Point mutations in a nanobody modelled against an Actinomycetes diphosphokinase

The target was 2-amino-4-hydroxy-6-hydroxymethyldihydropteridine diphosphokinase from Actinomycetes.

Target sequence: MTPLPGGRLVPPTRNTQAKLDRLARDEVRANETPQHSVAAILALGANLGNRAETLDAAVRDLSDVPGILEVTLSPVVDSVAVKLDGPDPDAPGYLNAVARVRTTLSPRDLLAAGAEIERAHGRERLERWGDRTLDIDIITYGDLEIETPTLTIPHPRAVERDFVLGPWWALDPDAILPGVGPVAELLRALQTTPIETERP

Starting nanobody, numbered sequentially along the chain: EVQLLESGGGEVQPGGSLRLSCAASGFTISDFLMSWYRQAPGKQREWVSVILRNGGTVYAESVKGRFTISRDNAKNTLYLQMSSLRAEDTAVYYCARFPIDYSPSSRRSWGQGTLVTVKP

Computed backbone of the complex, before any changes:
């Protein structure tokens, strides 16, 4: 569940003004600088080149962002690359991990920092739907639940991605996906065995 | 055009049972994660349960073992079977469609809610 903007109980009206009000409130929250640092979960994926070095470099880049105070990387897992015509087990797969960061950046500024790091690594795009060198997605930002045209927190697809949930569970077995439930229970409900990943 | 319409709320004694329904239109419920939430007077809305596209279910600890989420894809309807009801279960219950992506057609949608009152 996304708590409705401002925590207010909103009977489900379909009028255009109520939708605009919710969007405006979520946009304000997406840009709000917190008074105290917030823990956020980022999903990292690397597909091209030296994938492990790309993830390590991304962690260093994140650690260097003003307003990102701590970065902790989960165990890394392999996943299958997906192309325009579906999964392609013959293509190089992704390495995936999650990073827990402690940040004083607003959600939007954190997104922008991730996008800048992606761009620094993204010069080797090969096709329209092709793999990127590095993907960084915000999965959670504290217990925030917002929905805007360009940023939805928690990430809408995390619930079904074992290559996110597995590393996250390995990092924090008590992790909760806000509005959805415990990560351990989500992994079980997907009928996916939790990934037994080694920590460094 | 997306609509979610809850029904089945009412008054019940402690220990009793109710079944809530949520009729969906404008989309196919099996294409989305579907959830129940509730909001008690003076409290924030809280998540109760979710059913995943593959049929897997997850429950909040406060309702585990007493509530069962299910769906009937042929009727495009989500259900919440509630048993062993307690006074603290008194709330307006909402069904919700979880977003898939950023497109306007896949955004979270809410029903209008149905009141469940468990008498003290």
């Amino acid at each position: 569940m996304t708590p409705l903007p401002g925590g207010r109980l909103v009977p489900p009206t379909r009028n255009t003004q109520a939708k605009l009000d919710r969007l405006a409130r979520d946009e304000v929250r997406a840009n709000e600088t917190p008074q105290h640092s917030v823990a956020a979960i980022l999903a990292l994926g690397a597909n091209l080149g030296n994938r492990a070095e790309t993830l390590d470099a991304a962690v260093r880049d994140l650690s260097d962002v003003p307003g990102i105070l701590e970065v902790t990387l989960s165990p890394v897992v392999d996943s299958v690359a997906v192309k325009l015509d579906g999964p392609d087990p013959d293509a190089p797969g992704y390495l995936n991990a999650v990073a827990r960061v402690r940040t004083t950046l607003s959600p939007r500024d954190l997104l922008a920092a991730g996008a800048e790091i992606e761009r620094a690594h993204g010069r080797e795009r090969l096709e329209r739907w092709g793999d990127r060198t590095l993907d960084i997605d915000i999965i959670t930002y504290g217990d925030l639940e917002i929905e805007t045209p360009t940023l939805t927190i928690p990430h809408p697809r995390a619930v079904e991605r074992d290559f996110v949930l597995g590393p996250w569970w390995a990092l924090d077995p008590d992790a909760i996906l806000p509005g959805v439930g415990p990560v351990a229970e989500l992994l079980r409900a997907l009928q996916t065995t939790p990934i037994e990943t080694e920590r460094p | 055009e997306v609509q979610l319409l809850e029904s089945g709320g009412g008054e019940v004694q402690p220990g009793g049972s109710l079944r809530l329904s949520c009729a969906a239109s404008g989309f196919t419920i099996s294409d989305f994660l579907m959830s129940w939430y509730r909001q008690a007077p003076g409290k924030q809305r809280e998540w109760v349960s979710v059913i995943l596209r593959n049929g897997g279910t997850v429950y909040a600890e406060s309702v585990k073992g007493r509530f069962t989420i299910s769906r009937d894809n042929a009727k495009n309807t989500l259900y919440l079977q509630m048993s062993s009801l307690r006074a603290e279960d008194t709330a307006v219950y909402y069904c919700a469609r979880f977003p898939i992506d950023y497109s306007p057609s896949s955004r979270r949608s809410w029903g209008q809610g149905t009141l469940v009152t468990v008498k003290p």

All structures and binding outcomes described here were computed, and none was measured.

1. Leu52Thr, in CDR2, was predicted to be very harmful. Leu52 had rested against Leu186, Ala189 and Leu190 on a target helix, whereas the mutant could not be placed reliably on the target. Threonine is shorter and more polar, and probably covered this hydrophobic patch poorly. The starting design remained the parent.

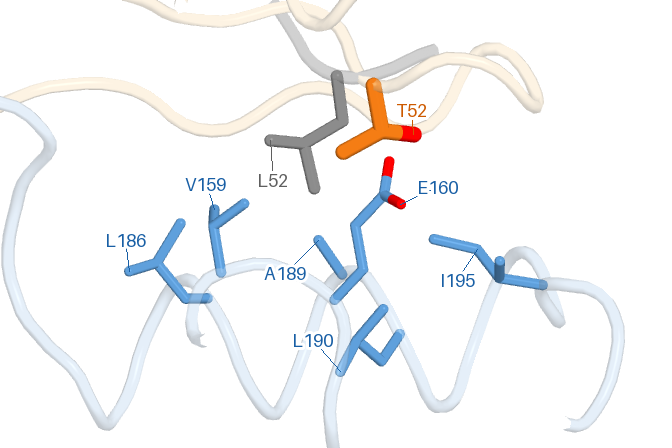
Leu52Thr, with the old side chain in gray, the new one in orange and target residues, including Leu186, Ala189 and Leu190, in blue. Throughout, dashed lines are the polar contacts of just the one model drawn; the text follows the consensus of the predictions, so the two can differ.

2. Phe98Leu, in CDR3, gave a better predicted binder and became the parent. The phenylalanine ring had packed against target Pro156, Val159 and Val180, while leucine only grazed Gly179 and Val180. The nanobody shifted, and its framework Trp47 gained a hydrogen bond to the backbone of target Val180. The smaller side chain may have let neighboring residues settle more favorably.

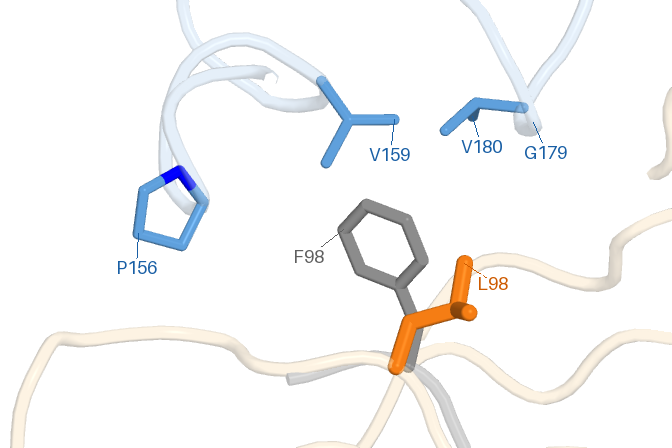
Phe98Leu beside target Pro156, Val159, Gly179 and Val180.

3. Gly56Leu, in CDR2, was predicted to destabilize the complex severely. Gly56 had made only glancing contact with target Ala189, and the mutant had no dependable binding orientation. There may have been too little room for leucine, or the loop may have needed a backbone conformation that glycine adopts more easily.

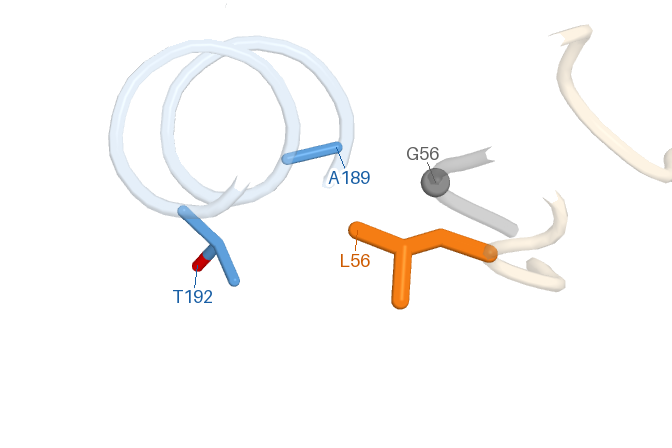
Gly56Leu with target Ala189 and Thr192.

4. Asp101Phe, in CDR3, made the nanobody much less likely to bind, by the model. Asp101 had only brushed target Pro156 and Arg157, and the mutant's placement was uncertain, so the contacts did not explain the size of the effect. Loss of a negative charge near Arg157 and the bulk of the ring were both possible causes.

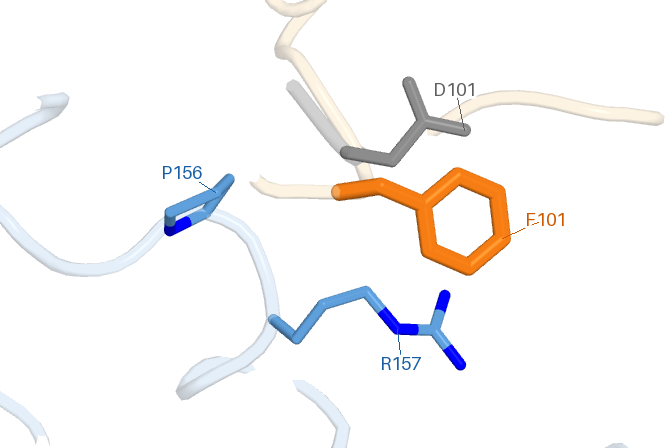
Asp101Phe near target Pro156 and Arg157.

5. Leu33Ser, in CDR1, produced a poorer predicted binder. Packing against target Val159 gave way to a hydrogen bond with Glu160, and nanobody Arg53 came close to the similarly charged target Arg157. The new bond apparently did not make up for the lost nonpolar contact and possible repulsion.

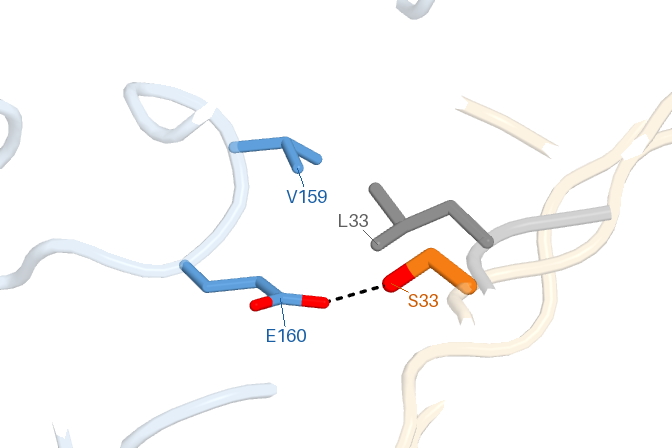
Leu33Ser alongside target Val159 and Glu160.

6. Pro99Leu, in CDR3, was predicted to do substantial harm. Pro99 had lain against target Glu147 and Pro156, and no convincing complex emerged with leucine. Because proline restricts the backbone, the mutation may have removed both a compact contact and a constraint on the shape of the loop.

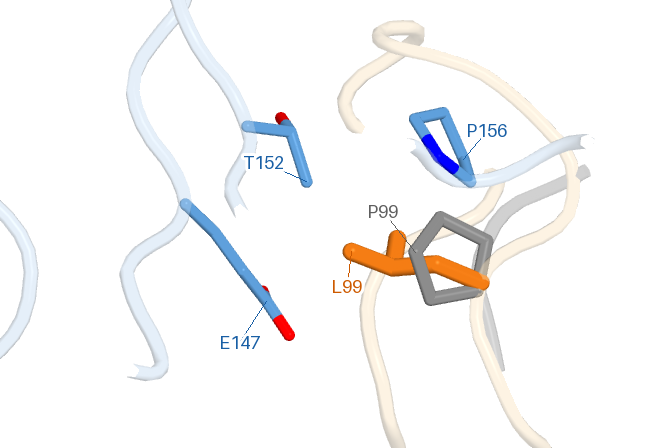
Pro99Leu with target Glu147, Thr152 and Pro156.

7. Tyr102Gly, in CDR3, was predicted to destabilize the complex. Tyrosine had packed against target Thr152 and Pro156; glycine only skimmed Thr148, Pro149 and Thr152, and the nanobody moved. Removing the side chain probably gave up useful contact with this target strand without supplying a replacement.

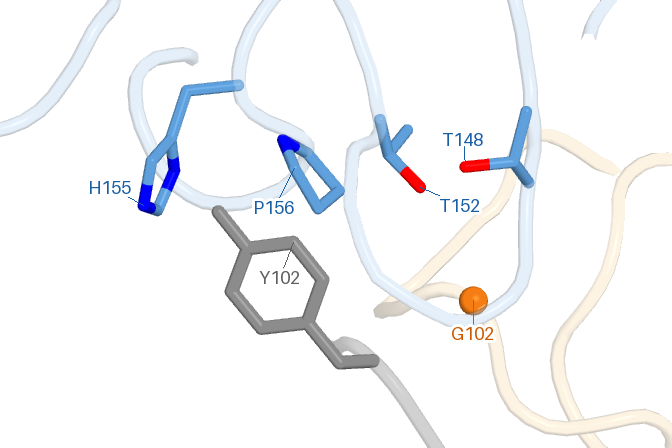
Tyr102Gly with target Thr148, Thr152, His155 and Pro156.

8. Arg53Asn, in CDR2, left the nanobody less likely to bind, by the model. Arg53 had formed a salt bridge with target Glu160, whereas asparagine made no persistent contact with the target. The position appeared to benefit from both the reach and the positive charge of arginine.

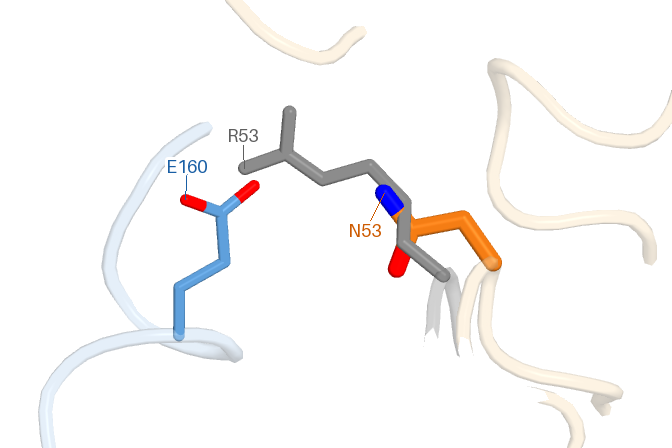
Arg53Asn and target Glu160.

9. Asn54Glu, in CDR2, yielded a far poorer predicted binder. Asn54 had hydrogen-bonded to the backbone of target Ala189, and the mutant lacked a well-defined position on the target. An amide can donate a hydrogen bond to a backbone carbonyl and a carboxylate cannot, which may have made glutamate a poor match for the end of this helix.

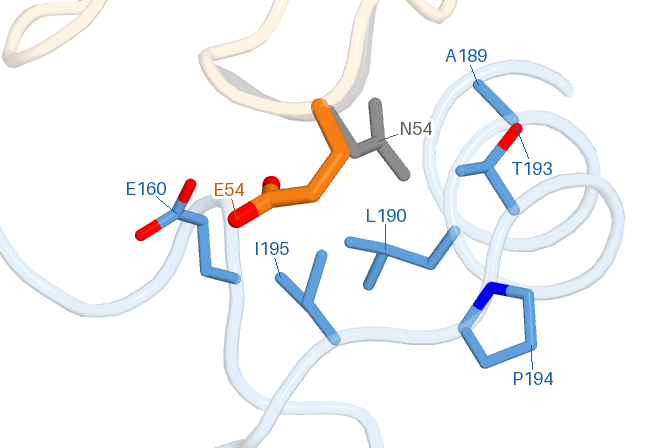
Asn54Glu overlaid on the parent's pose, with target residues including Ala189, Leu190 and Thr193.

10. Leu52Val, in CDR2, was predicted to be strongly destabilizing. In the parent, Leu52 contacted target Ala189 and Leu190; with valine, no reliable arrangement was found. Since threonine had also fared badly, polarity alone was an unlikely explanation. Both replacements are short and beta-branched, suggesting that the length and shape of leucine mattered.

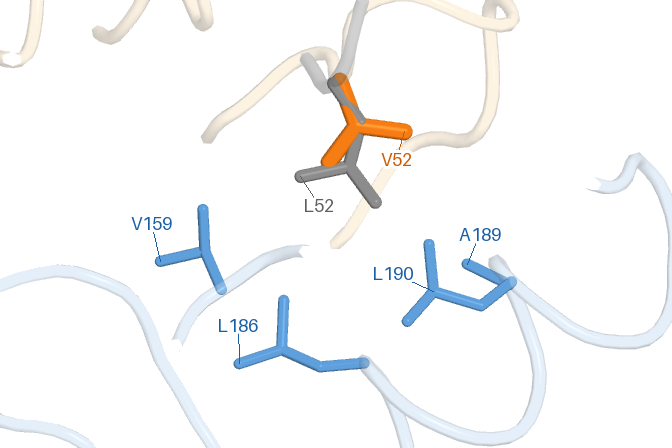
Leu52Val with target Val159, Leu186, Ala189 and Leu190.

11. Val50Glu, in CDR2, made binding far less likely in the model. Val50 had touched target Val180 only lightly, and the mutant could not be positioned with confidence. Glutamate probably brought a charge into nonpolar surroundings, where shedding its bound water would be costly.

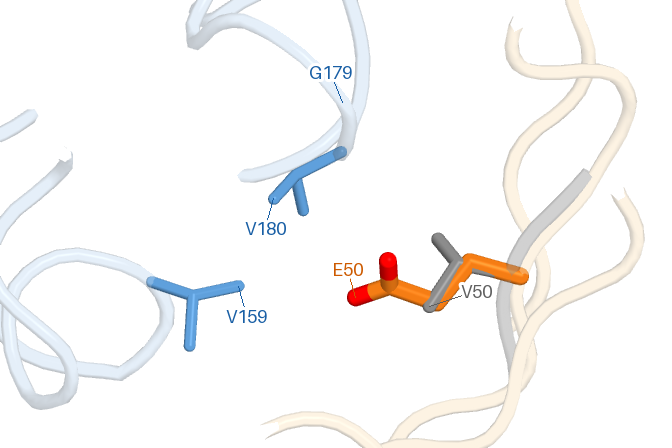
Val50Glu overlaid on the parent's pose, with target Val159, Gly179 and Val180.

12. Arg107Tyr, in CDR3, was predicted to be helpful and was carried forward with Phe98Leu. Arginine had packed against target Glu147. Tyrosine kept that contact, added packing against Leu23 and Thr148, and hydrogen-bonded to the Thr148 backbone. Nanobody Arg108 also gained a salt bridge with target Glu147. An aromatic ring with a polar tip seemed to suit this mixed surface.

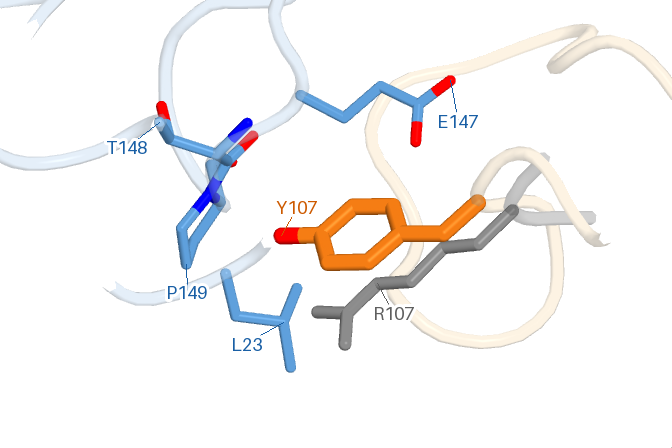
Arg107Tyr with target Leu23, Glu147, Thr148 and Pro149.

13. Asn54Thr, in CDR2, was predicted to be very harmful relative to the new parent. Asparagine's hydrogen bond, here to the backbone of target Leu190, was replaced by packing against Thr193. Together with the glutamate mutant, this suggested that the site called for a hydrogen-bond donor with the reach and geometry of asparagine.

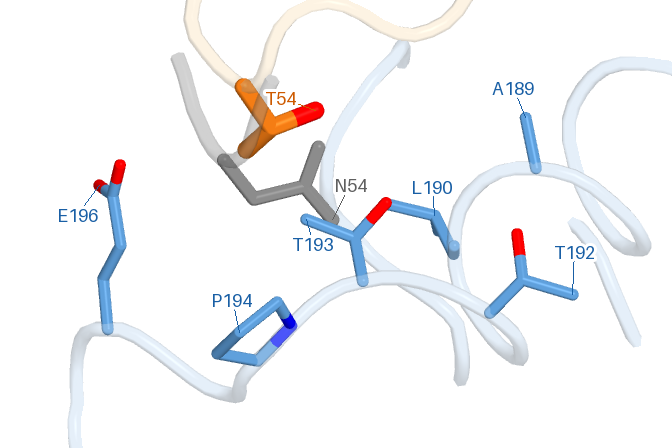
Asn54Thr near target residues including Ala189, Leu190 and Thr193.

14. Leu33Val, in CDR1, was predicted to stabilize the complex, and this mutant became the parent. The pose changed, and residue 33 packed against target Glu160 instead of Val159. The backbone of nanobody Arg53 gained a hydrogen bond to Glu160, although nanobody Arg108 lost its salt bridge to target Glu147. Given the serine result, a smaller side chain seemed useful here provided it remained nonpolar.

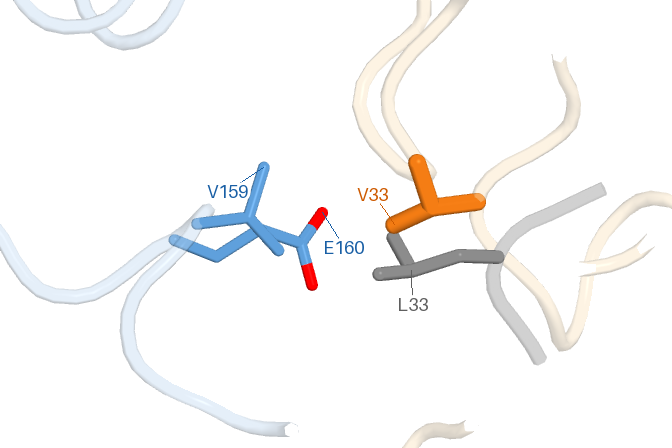
Leu33Val alongside target Val159 and Glu160.

15. Tyr102Asp, in CDR3, was predicted to be harmless but offered no clear gain, so tyrosine was retained. The ring had lain across target Thr150, Leu151, Thr152 and Pro156. In a shifted pose, aspartate hydrogen-bonded to both the backbone and side chain of Thr152. These polar contacts may have compensated for the lost packing in a way that glycine could not.

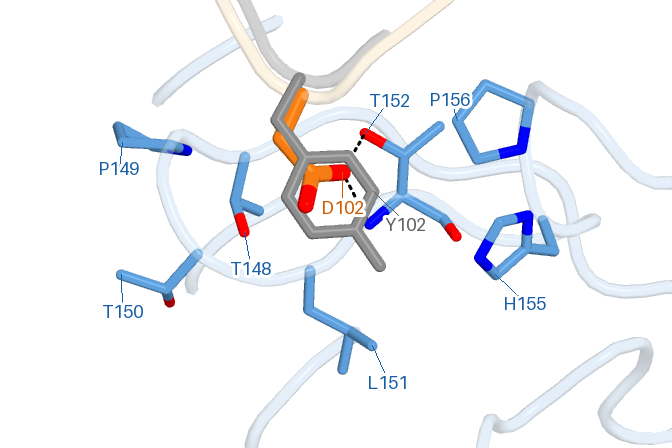
Tyr102Asp with target residues including Thr150, Leu151, Thr152 and Pro156.

16. Ile100Pro, in CDR3, gave a much poorer predicted binder. Isoleucine had made marginal contact with target Pro156 and Arg157, while the proline backbone formed a hydrogen bond with Arg157. The nanobody moved, bringing its Val33 against target Val159 and its Tyr107 against target Pro149. These added contacts did not account for the outcome; proline may have strained the loop.

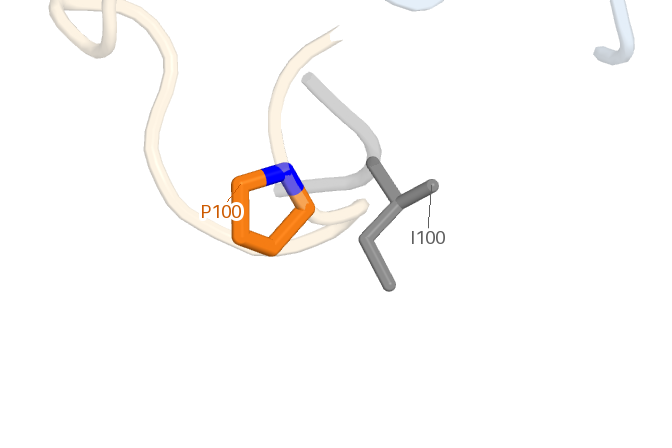
Ile100Pro, with the parent overlaid on the mutant's pose and no target residue near enough to be drawn.

17. Asp31Ser, in CDR1, left predicted binding essentially unchanged and was not kept. Neither residue contacted the target consistently. The pose nevertheless shifted: nanobody Tyr37 and Tyr102 lost packing against target Gly179 and Thr150, respectively, and nanobody Asn54 lost its hydrogen bond to target Leu190. The contacts did not reveal why these losses were tolerated.

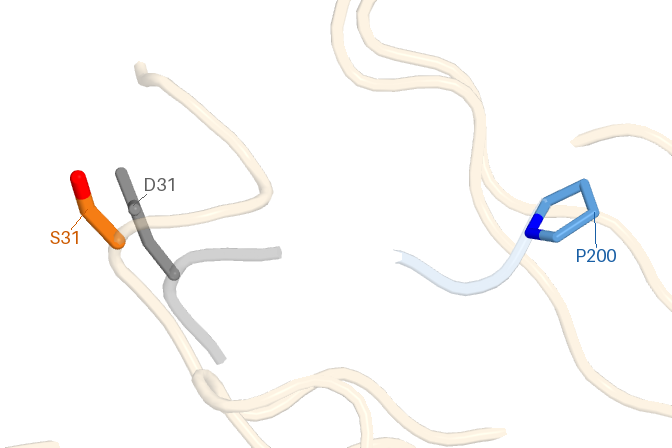
Asp31Ser and target Pro200.

18. Val58Tyr, in CDR2, was predicted to destabilize the complex greatly. Valine had sat against Glu185 and Leu186 of the target helix, and the mutant had no credible binding mode. The much larger tyrosine probably could not fit where CDR2 met this helix.

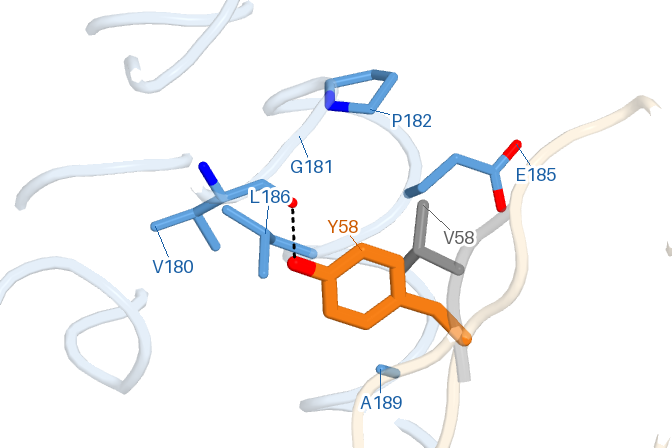
Val58Tyr with target residues including Pro182, Glu185 and Leu186.

The best design overall was mutant 14, which combined Leu33Val, Phe98Leu and Arg107Tyr. It was a far better predicted binder than the starting nanobody, and its interface was modelled with confidence.

Final sequence: EVQLLESGGGEVQPGGSLRLSCAASGFTISDFVMSWYRQAPGKQREWVSVILRNGGTVYAESVKGRFTISRDNAKNTLYLQMSSLRAEDTAVYYCARLPIDYSPSSYRSWGQGTLVTVKP

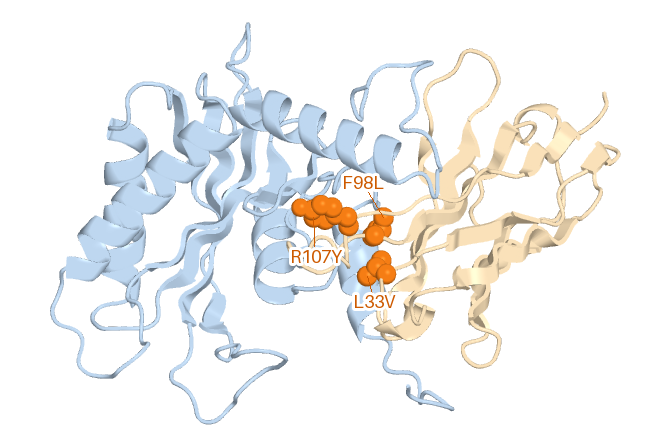
The final complex, with the target in pale blue, the nanobody in pale orange and the side chains that differ from the start as orange spheres.

Along the target helix from Glu185 to Leu190, the predictions favored a closely fitted CDR2: leucine at 52 for hydrophobic packing, asparagine at 54 for hydrogen bonds to the target backbone, glycine at 56 and a compact valine at 58. Around target Glu160, they favored a long, positively charged arginine at nanobody position 53 and a small, nonpolar valine at 33. The target loop from Gly179 to Pro182 met nanobody Tyr37, Trp47 and Val50, and leucine was preferred to phenylalanine at 98. Tyr37 and Trp47 were never varied, nor was nanobody Lys64, which paired with target Glu185, so their importance was inferred from contacts alone.

In CDR3, the predictions favored proline at 99, tyrosine at 107 against target Leu23, Glu147 and Thr148, and a side chain at 102 able to engage target Thr152 by either packing or hydrogen bonding. The nanobody changes to avoid were added bulk at 56, 58 or 101, short branched residues at 52 or 54, negative charge at 50 or 54, serine at 33, asparagine at 53, glycine at 102, and removing proline at 99 or adding it at 100. Extra contact alone was an unreliable guide, since predicted binding improved when residue 98 touched the target less and fell sharply when proline at 100 brought new contacts.